User: The target is the HTH gntR-type domain-containing protein from Alkalihalobacillus, or one domain of it: MSNQSKRFIDVIKQLNHFIMEERLTNGDKLPSERELSERLGVARSSVREALRALELLDLIETRRGEGTFFNATGSHRLVDIILMYMLKDDTAKKDLKETRRIIELDAIRLGLKNISSNLIKKLEEIYSTQINASFDKQFELDYEFHKTLVEASNNKLLINIWVSLVDFHKATIDTQKLVADPKKKLEDHRKILYLLKEQNKKEALLLIEQHLESNHF

The starting binder is a 66-residue minibinder: MTEKERKELIKKAEEMADELEKKRGYTFDAEFFKKEIEENKNNSTYLLTIRYYLKKILREYEKRNQ

Backbone model:
């Protein structure tokens, strides 16, 4: 590790320590770049580099004319950065698909107790829209159906990881040129809905697993 | 991906990086992303992920500043 990289990591640690000691919470304003430089005893350029990294990770946000604010709710951008680098290697697409399947099934399993009549109604609305939708809208509606199921987990980390996995995979595919078979997807969604309405959660999960293995984006 | 499509992708990604630098100033480094793009200009998958990442950040910045 170079001296410059070690110095950068030390400044990040000092900033994190400052955040913890001041008990900053979501939306709190950070001191200016100049003030941080003075308080931490480091060069202003070093503070600037650290703040760039934190904003890249969505751990802070800059609001033009208002300053820089702490974002306690954001850390899914780290997953995005990791996936961006992993996808330099084309074999990572296979790992991404497999990881999505694992994450999605476990998120849905976790959320089975939270599947309400309102959730089922939302899934029915998405399905009804899919029946009548043009071919070019099928990817977005399929995504919304799966996202609705994953959101039942109420686990923000699982949901954020799932979103990043799907979004990055989708970004590497030209969905306008992809030939999809919406008939099979619609049949699977209909059966999943039927099983959820019947409170047959075990069979619904098995069908979801088979549905994910068959394909796609 | 055709060479024409790849060149257009590179041009778009570099424009997004410049736009983010102008909007954020000190908190974004367009030179880093342009270097990544240049060093990986034959890797279509990576270029697509860079463009997606830059587009996502740009969109989020615009929403927060409305």
């Amino acid at each position: 590790m170079s001296n410059q990289s070690k110095r950068f990591i030390d400044v990040i640690k000092q900033l994190n320590h400052f955040i913890m000691e001041e008990r900053l919470t979501n939306g709190d304003k950070l001191p200016s770049e100049r003030e941080l430089s003075e308080r931490l005893g480091v060069a202003r350029s070093s503070v600037r580099e650290a703040l760039r990294a934190l904003e890249l990770l969505d751990l802070i946000e800059t609001r033009r004319g208002e300053g820089t604010f702490f974002n306690a709710t954001g850390s899914h951008r780290l997953v995005d950065i990791i996936l961006m680098y992993m996808l330099k290697d084309d074999t990572a697409k296979k790992d991404l698909k497999e990881t999505r399947r694992i994450i999605e099934l476990d998120a849905i399993r976790l959320g089975l107790k939270n599947i309400s009549s309102n959730l089922i109604k939302k899934l029915e609305e998405i399905y009804s829209t899919q029946i009548n939708a043009s071919f070019d809208k099928q990817f977005e509606l399929d995504y919304e159906f799966h996202k609705t199921l994953v959101e039942a987990s109420n686990n923000k980390l699982l949901i954020n990881i799932w979103v990043s996995l799907v979004d990055f995979h989708k970004a590497t595919i030209d969905t306008q040129k992809l030939v999809a078979d919406p008939k099979k997807k619609l049949e699977d969604h209909r059966k999943i809905l039927y099983l959820l309405k019947e409170q047959n959660k075990k069979e619904a999960l098995l069908l979801i697993e088979q549905h994910l293995e068959s394909n796609h984006f | 991906m055709t060479e024409k499509e790849r060149k257009e992708l590179i041009k778009k990604a570099e424009e997004m990086a410049d736009e983010l630098e102008k909007k954020r100033g000190y908190t974004f480094d367009a030179e880093f992303f342009k270097k990544e793009i240049e060093e990986n200009k034959n890797n279509s998958t990576y270029l697509l992920t860079i463009r997606y990442y830059l587009k996502k950040i740009l969109r989020e910045y615009e929403k927060r500043n409305q």

Where does the binder sit?

Advisor: Mostly against target helices, with part of it reaching a strand segment around Glu61 to Arg63. The binder's third helix supplies most of the contacts. Its Tyr46, Thr49, Tyr52 and Tyr53 lie over a largely greasy patch that includes the target's Met84, Leu87 and Phe168. Charged pairs surround that patch: binder Arg24 with target Glu55, Glu36 with Lys88, Lys56 with Asp80, Glu60 with Arg77, and Arg64 with Asp58 and Glu61. Every structure and every binding effect discussed here is computed, not measured.

User: Start with F32L, on the binder's second helix. What does Phe32 do in the template?

Advisor: It makes only a slight contact with the target's Tyr85. The Leu32 candidate nevertheless comes out far behind in the prediction, so the template stays as it is. The model finds no placement it trusts for this candidate, and the contacts don't explain so large a drop.

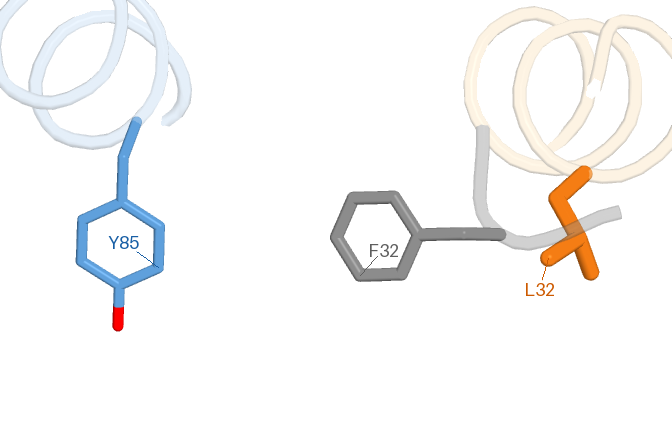
Close-up of F32L, with the old side chain in gray, the new one in orange and the target's Tyr85 in blue. These views use one predicted model apiece and draw its polar contacts as dashes; the description keeps to bonds found in a majority of the models.

User: Next is T49M, in the middle of the third helix. That puts a longer, greasier side chain at the patch.

Advisor: Thr49 rests against the target's Met84, Leu87 and Phe168. With Met49 the candidate is expected to be a weaker binder, and the template is kept. No reliable pose emerges, so there are no new contacts to read. One possible reason is size: Met is much bulkier than Thr, and this spot may lack the room.

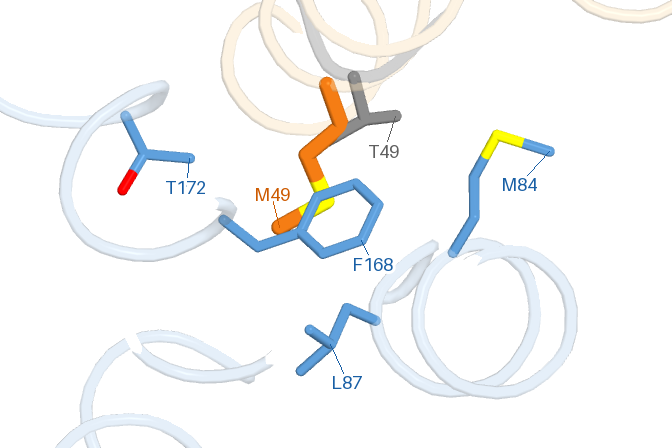
Close-up of T49M beside the target's Met84, Leu87, Phe168 and Thr172.

User: What about two changes together, K56G and I57L, further along that helix?

Advisor: Lys56 forms a salt bridge with the target's Asp80, while Ile57 only grazes Leu56 and Arg77. The double change lands about level with the template in the prediction, and it isn't carried forward. Gly56 gives up the salt bridge, but its backbone hydrogen-bonds to Arg77, and Leu57 now rests against Asp58. Elsewhere, binder Glu60 loses its salt bridge with Arg77, while binder Arg24 gains one with Asp58. Gains and losses may roughly cancel, though the pair can't tell us what either change does alone.

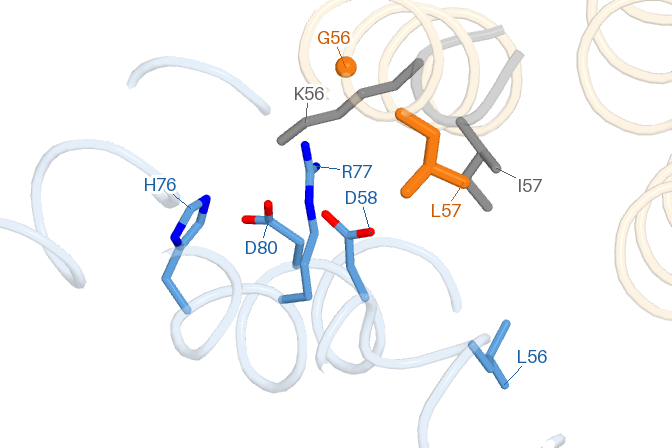
Close-up of K56G and I57L near the target's Leu56, Asp58, His76, Arg77 and Asp80.

User: Now N65H, near the binder's C-terminal end.

Advisor: Asn65 has only a marginal contact with the target's Arg63. The His65 candidate comes out ahead in the prediction and becomes the new template, so N65H is carried forward. His65 lies more fully against Arg63, and the backbones of binder Lys22 and Lys23 gain hydrogen bonds to Arg64. The likely reason is that the larger, aromatic His ring offers more surface to the arginine than Asn does.

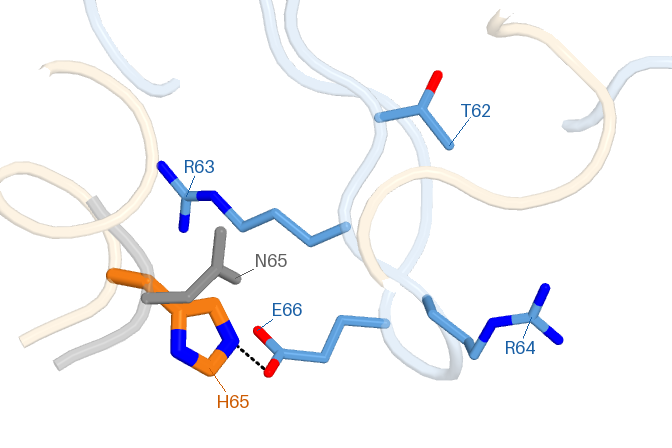
Close-up of N65H near the target's Thr62, Arg63, Arg64 and Glu66.

User: On that new template, consider E36G in the second helix.

Advisor: Glu36 holds a salt bridge with the target's Lys88. Without it, the candidate is expected to be a far weaker binder, and the change is dropped. The model no longer settles on a dependable pose. Gly has no side chain to carry a negative charge, so the loss of that pairing is a reasonable suspect.

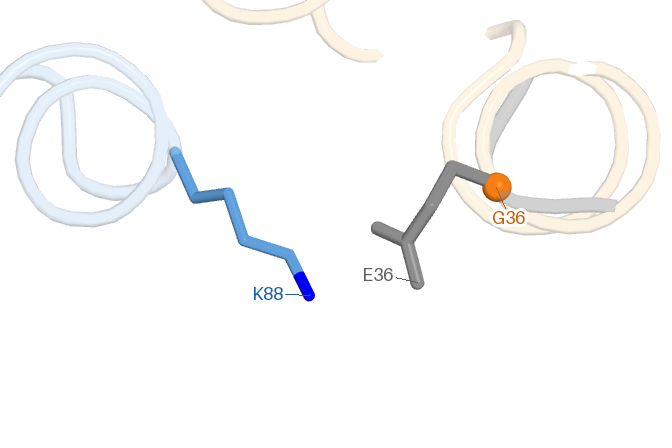
Close-up of E36G by the target's Lys88, with the variant laid onto the earlier design's pose.

User: And Y46L, early in the third helix? Leu is still greasy.

Advisor: Tyr46 lies against the target's Met84 and Lys88. Leu46 falls far behind the template in the prediction, which therefore stands. There is no trustworthy pose to inspect. Leu keeps the greasy character but not the aromatic ring, which may be what matters beside a methionine and a lysine.

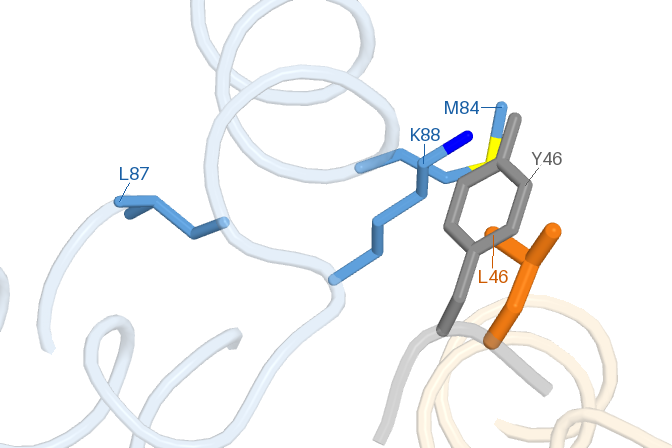
Close-up of Y46L near the target's Met84, Leu87 and Lys88.

User: The next candidate pairs Y53R with E60F, both on the third helix.

Advisor: Tyr53 covers a wide area, touching the target's Arg77, Asp80, Ile81, Met84 and Phe168. Glu60 forms a salt bridge with Arg77, although it also sits near the like-charged Asp58. Together the changes leave the candidate far behind in the prediction, and neither is kept. No convincing pose results. The pair removes an aromatic contact and a negative charge, and it places a new positive charge near Arg77. Any of these could hurt, and this candidate can't separate them.

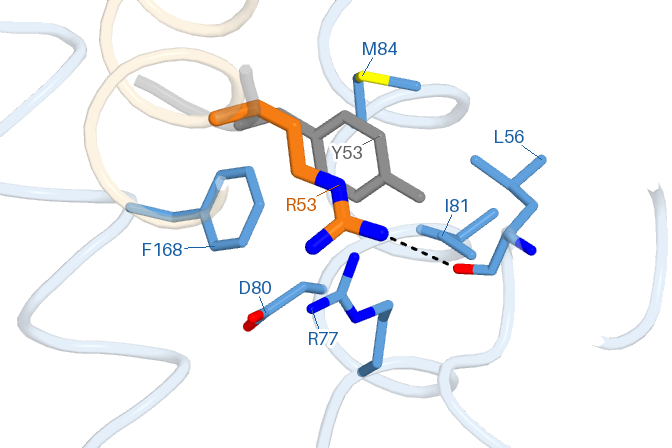
Close-up of Y53R near the target's Leu56, Arg77, Asp80, Ile81, Met84 and Phe168.

User: Back to position 46, this time with Y46T. Here the replacement is small and polar.

Advisor: The residue being replaced is the same Tyr46, set against the target's Met84 and Lys88. Thr46 is also expected to be a much weaker binder, and the template doesn't change. Once again the model offers no firm pose. Leu and Thr differ in polarity but both lack a ring, which fits the idea that this position depends on an aromatic side chain.

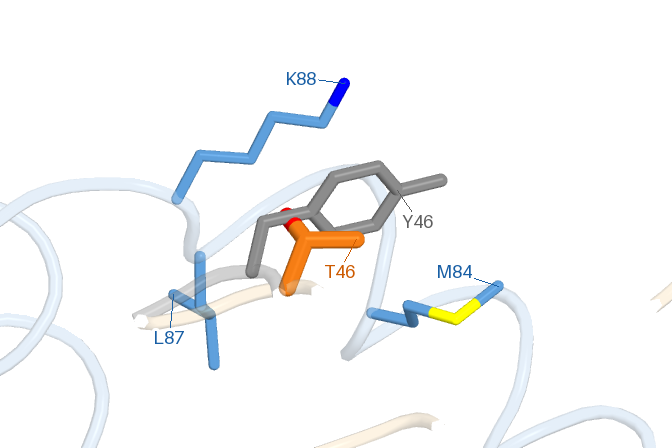
Close-up of Y46T near the target's Met84, Leu87 and Lys88.

User: How about R24Q, on the first helix?

Advisor: Arg24 pairs with the target's Glu55 in a salt bridge, but it also sits close to Arg77, which carries the same charge. The Gln24 candidate comes out behind in the prediction, so Arg24 stays. Gln24 turns to Arg63 and Arg64, and its side chain hydrogen-bonds to the backbone of Arg64. Binder Asp29 gains a salt bridge with Arg77, yet Lys22 and Lys23 lose their backbone hydrogen bonds to Arg64. Being uncharged, Gln can't replace the salt bridge to Glu55, and that probably outweighs any relief near Arg77.

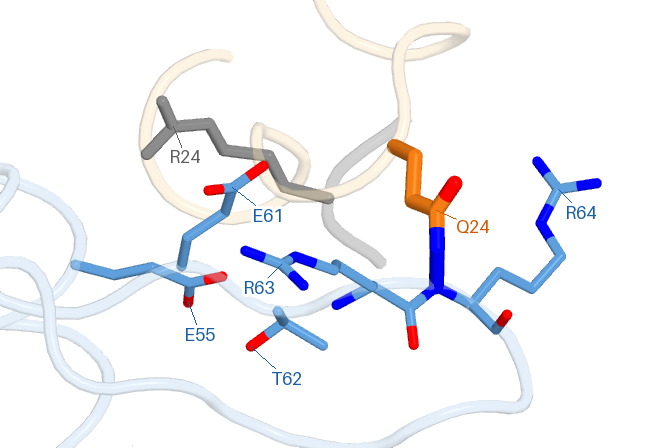
Close-up of R24Q near the target's Glu55, Glu61, Thr62, Arg63 and Arg64.

User: L48K swaps a greasy residue for a charged one on the third helix. What does Leu48 touch?

Advisor: Just the target's Thr172. The candidate is predicted to bind about as well as the template, and the change isn't adopted. Lys48 still lies against Thr172. The carbon chain of Lys can probably stand in for Leu in so small a contact.

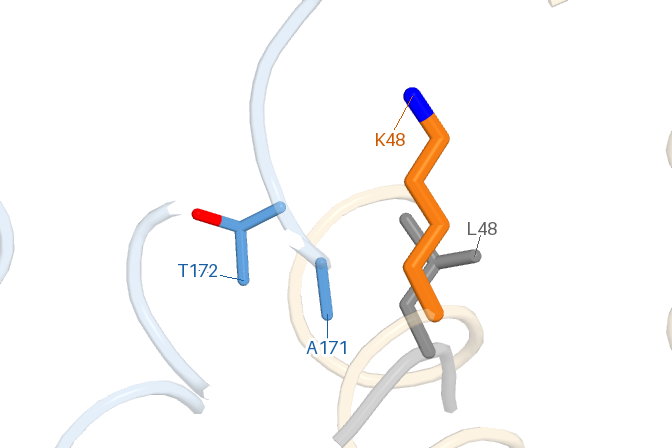
Close-up of L48K near the target's Ala171 and Thr172.

User: Then N43S, in the loop before the third helix.

Advisor: Asn43 uses its side chain to hydrogen-bond to the backbone of the target's Lys88. Ser43 is expected to be a weaker binder, so Asn43 is retained. Only faint contact with Lys88 and Asp90 remains, and a backbone hydrogen bond between binder Lys23 and target Arg64 disappears as well. Ser is polar but shorter, so it may not reach as far as Asn.

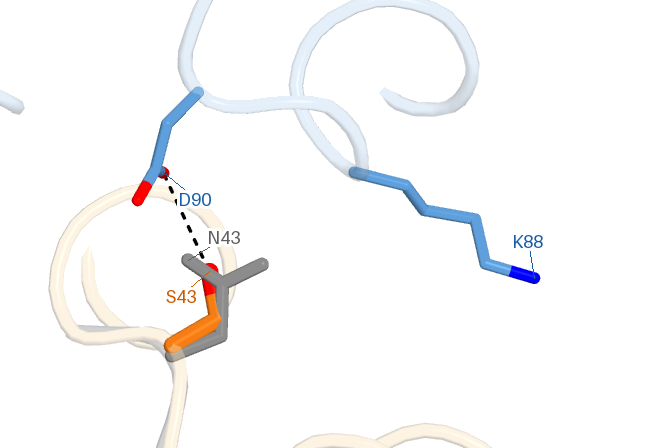
Close-up of N43S near the target's Lys88 and Asp90.

User: What happens with D29L, in the loop after the first helix?

Advisor: Asp29 has only a light contact with the target's Arg52. Even so, Leu29 puts the candidate far behind in the prediction, and the template holds. The model gives no pose worth reading. Leu removes a negative charge close to an arginine, which may contribute, though such a light contact hardly accounts for the whole drop.

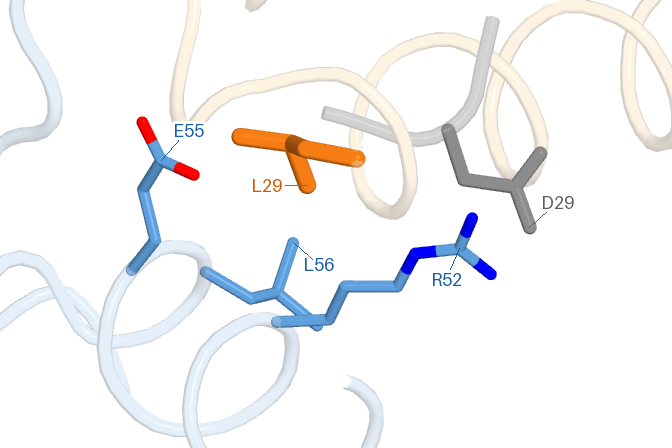
Close-up of D29L near the target's Arg52, Glu55 and Leu56, with the variant laid onto the earlier design's pose.

User: Another pair: F33Y on the second helix and T49A on the third.

Advisor: Phe33 lies against the target's Met84, and Thr49 against Leu87 and Phe168. This candidate comes out far ahead in the prediction. It becomes the template, with both changes carried forward alongside N65H. Tyr33 touches Leu56 and Met84 only lightly, while Ala49 meets Met84, Leu87 and Phe168. Nearby, binder Thr27 now reaches Leu51, Asp29 reaches Arg52 more fully, and Tyr46 adds Tyr85, though Thr45 loses a hydrogen bond to Asp90. A small Ala may let the helix sit well against the greasy patch, but the two changes were never separated, so neither can claim the gain.

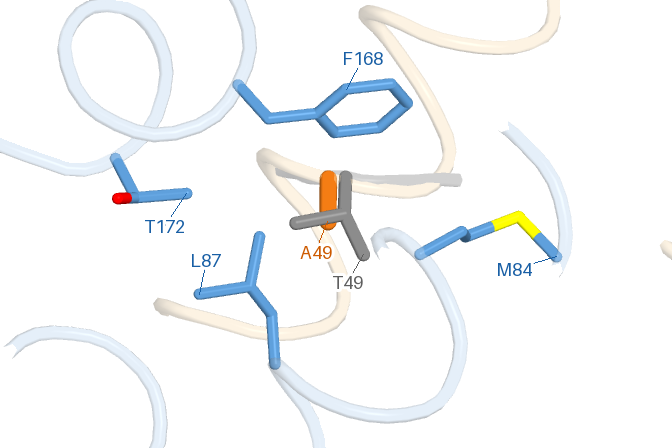
Close-up of T49A near the target's Met84, Leu87, Phe168 and Thr172.

User: On this template, try Y53V. That changes position 53 alone.

Advisor: Tyr53 still spans the target's Arg77, Asp80, Ile81, Met84 and Phe168. Val53 comes out behind in the prediction, and Tyr53 is kept. Val reaches only Met84 and Phe168. Binder Lys56 picks up a hydrogen bond to His76, but His65 loses one to Glu61. Val is greasy but smaller and has no ring, so it probably can't cover the same area.

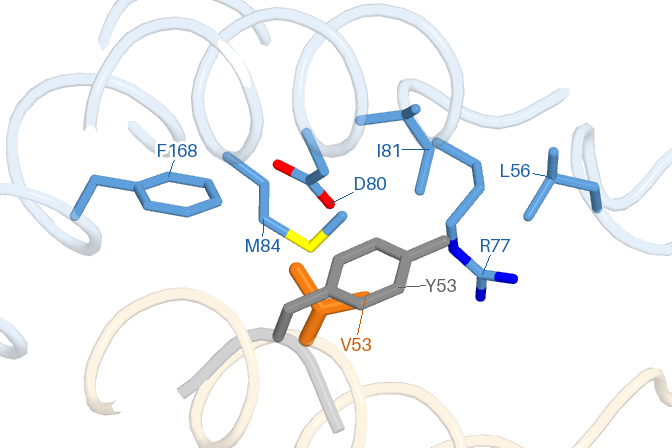
Close-up of Y53V near the target's Leu56, Arg77, Asp80, Ile81, Met84 and Phe168.

User: And D29Q, which keeps a polar side chain at position 29?

Advisor: In this template Asp29 forms a salt bridge with the target's Arg52. The Gln29 candidate is expected to be a far weaker binder, and the template is unchanged. Gln29 shifts to Glu55 and Leu56, and its side chain hydrogen-bonds to the backbone of Glu55. The backbones of binder Glu21 and Lys23 lose hydrogen bonds to Arg64. Like Leu, Gln lacks the negative charge that suits Arg52, which is the likeliest common thread.

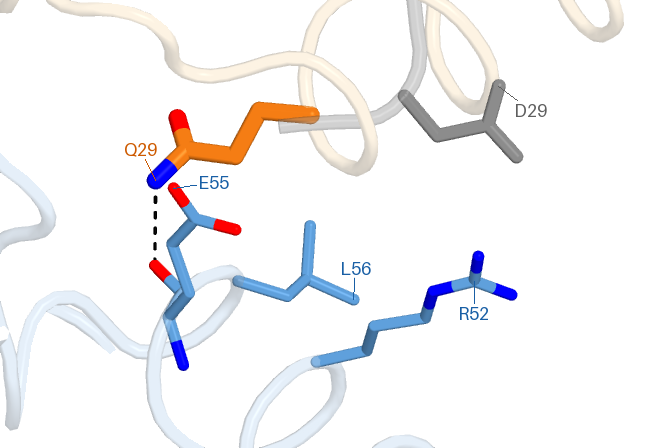
Close-up of D29Q near the target's Arg52, Glu55 and Leu56.

User: Which design stands best overall, and what is its sequence?

Advisor: The one carrying F33Y, T49A and N65H, which is predicted to bind far more strongly than the start: MTEKERKELIKKAEEMADELEKKRGYTFDAEFYKKEIEENKNNSTYLLAIRYYLKKILREYEKRHQ

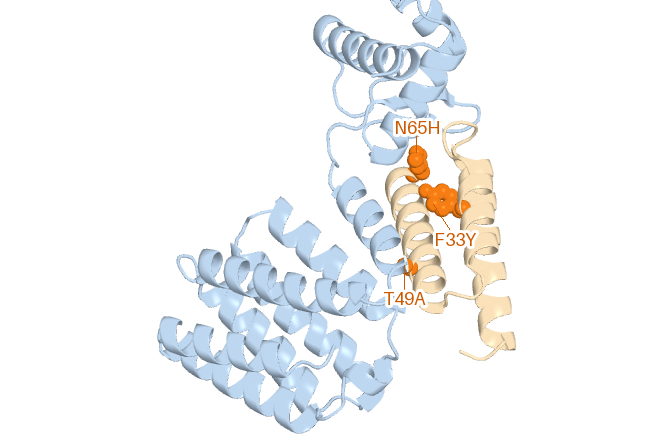
The whole complex, with the target in pale blue, the binder in pale orange and the side chains that differ from the start as orange spheres.

User: So what does this target want from a binder?

Advisor: The predictions favor aromatic residues on the third helix, facing the greasy patch. Tyr46 is best left alone, since both Leu and Thr fall far behind. Tyr53 also looks important, because Val alone is weaker. Tyr52 touches the target's Asp167, Phe168 and Ala171, but it was never varied. Between these tyrosines, position 49 seems to want something small: Met is weaker, while Ala appears in the best design, though only together with F33Y.

Around the patch, charge should complement the target. The predictions favor a negative residue at 36 for Lys88, a negative one at 29 for Arg52 and a positive one at 24 for Glu55. Asn43 is worth keeping for its hydrogen bond to the backbone of Lys88, and His65 for its contact with Arg63. Phe32 should stay too, though its contacts don't show why.

Position 48 tolerates either Leu or Lys, and the joint change at 56 and 57 makes little difference. What to avoid is trimming the tyrosines, crowding position 49, or neutralizing the charges at 24, 29 and 36.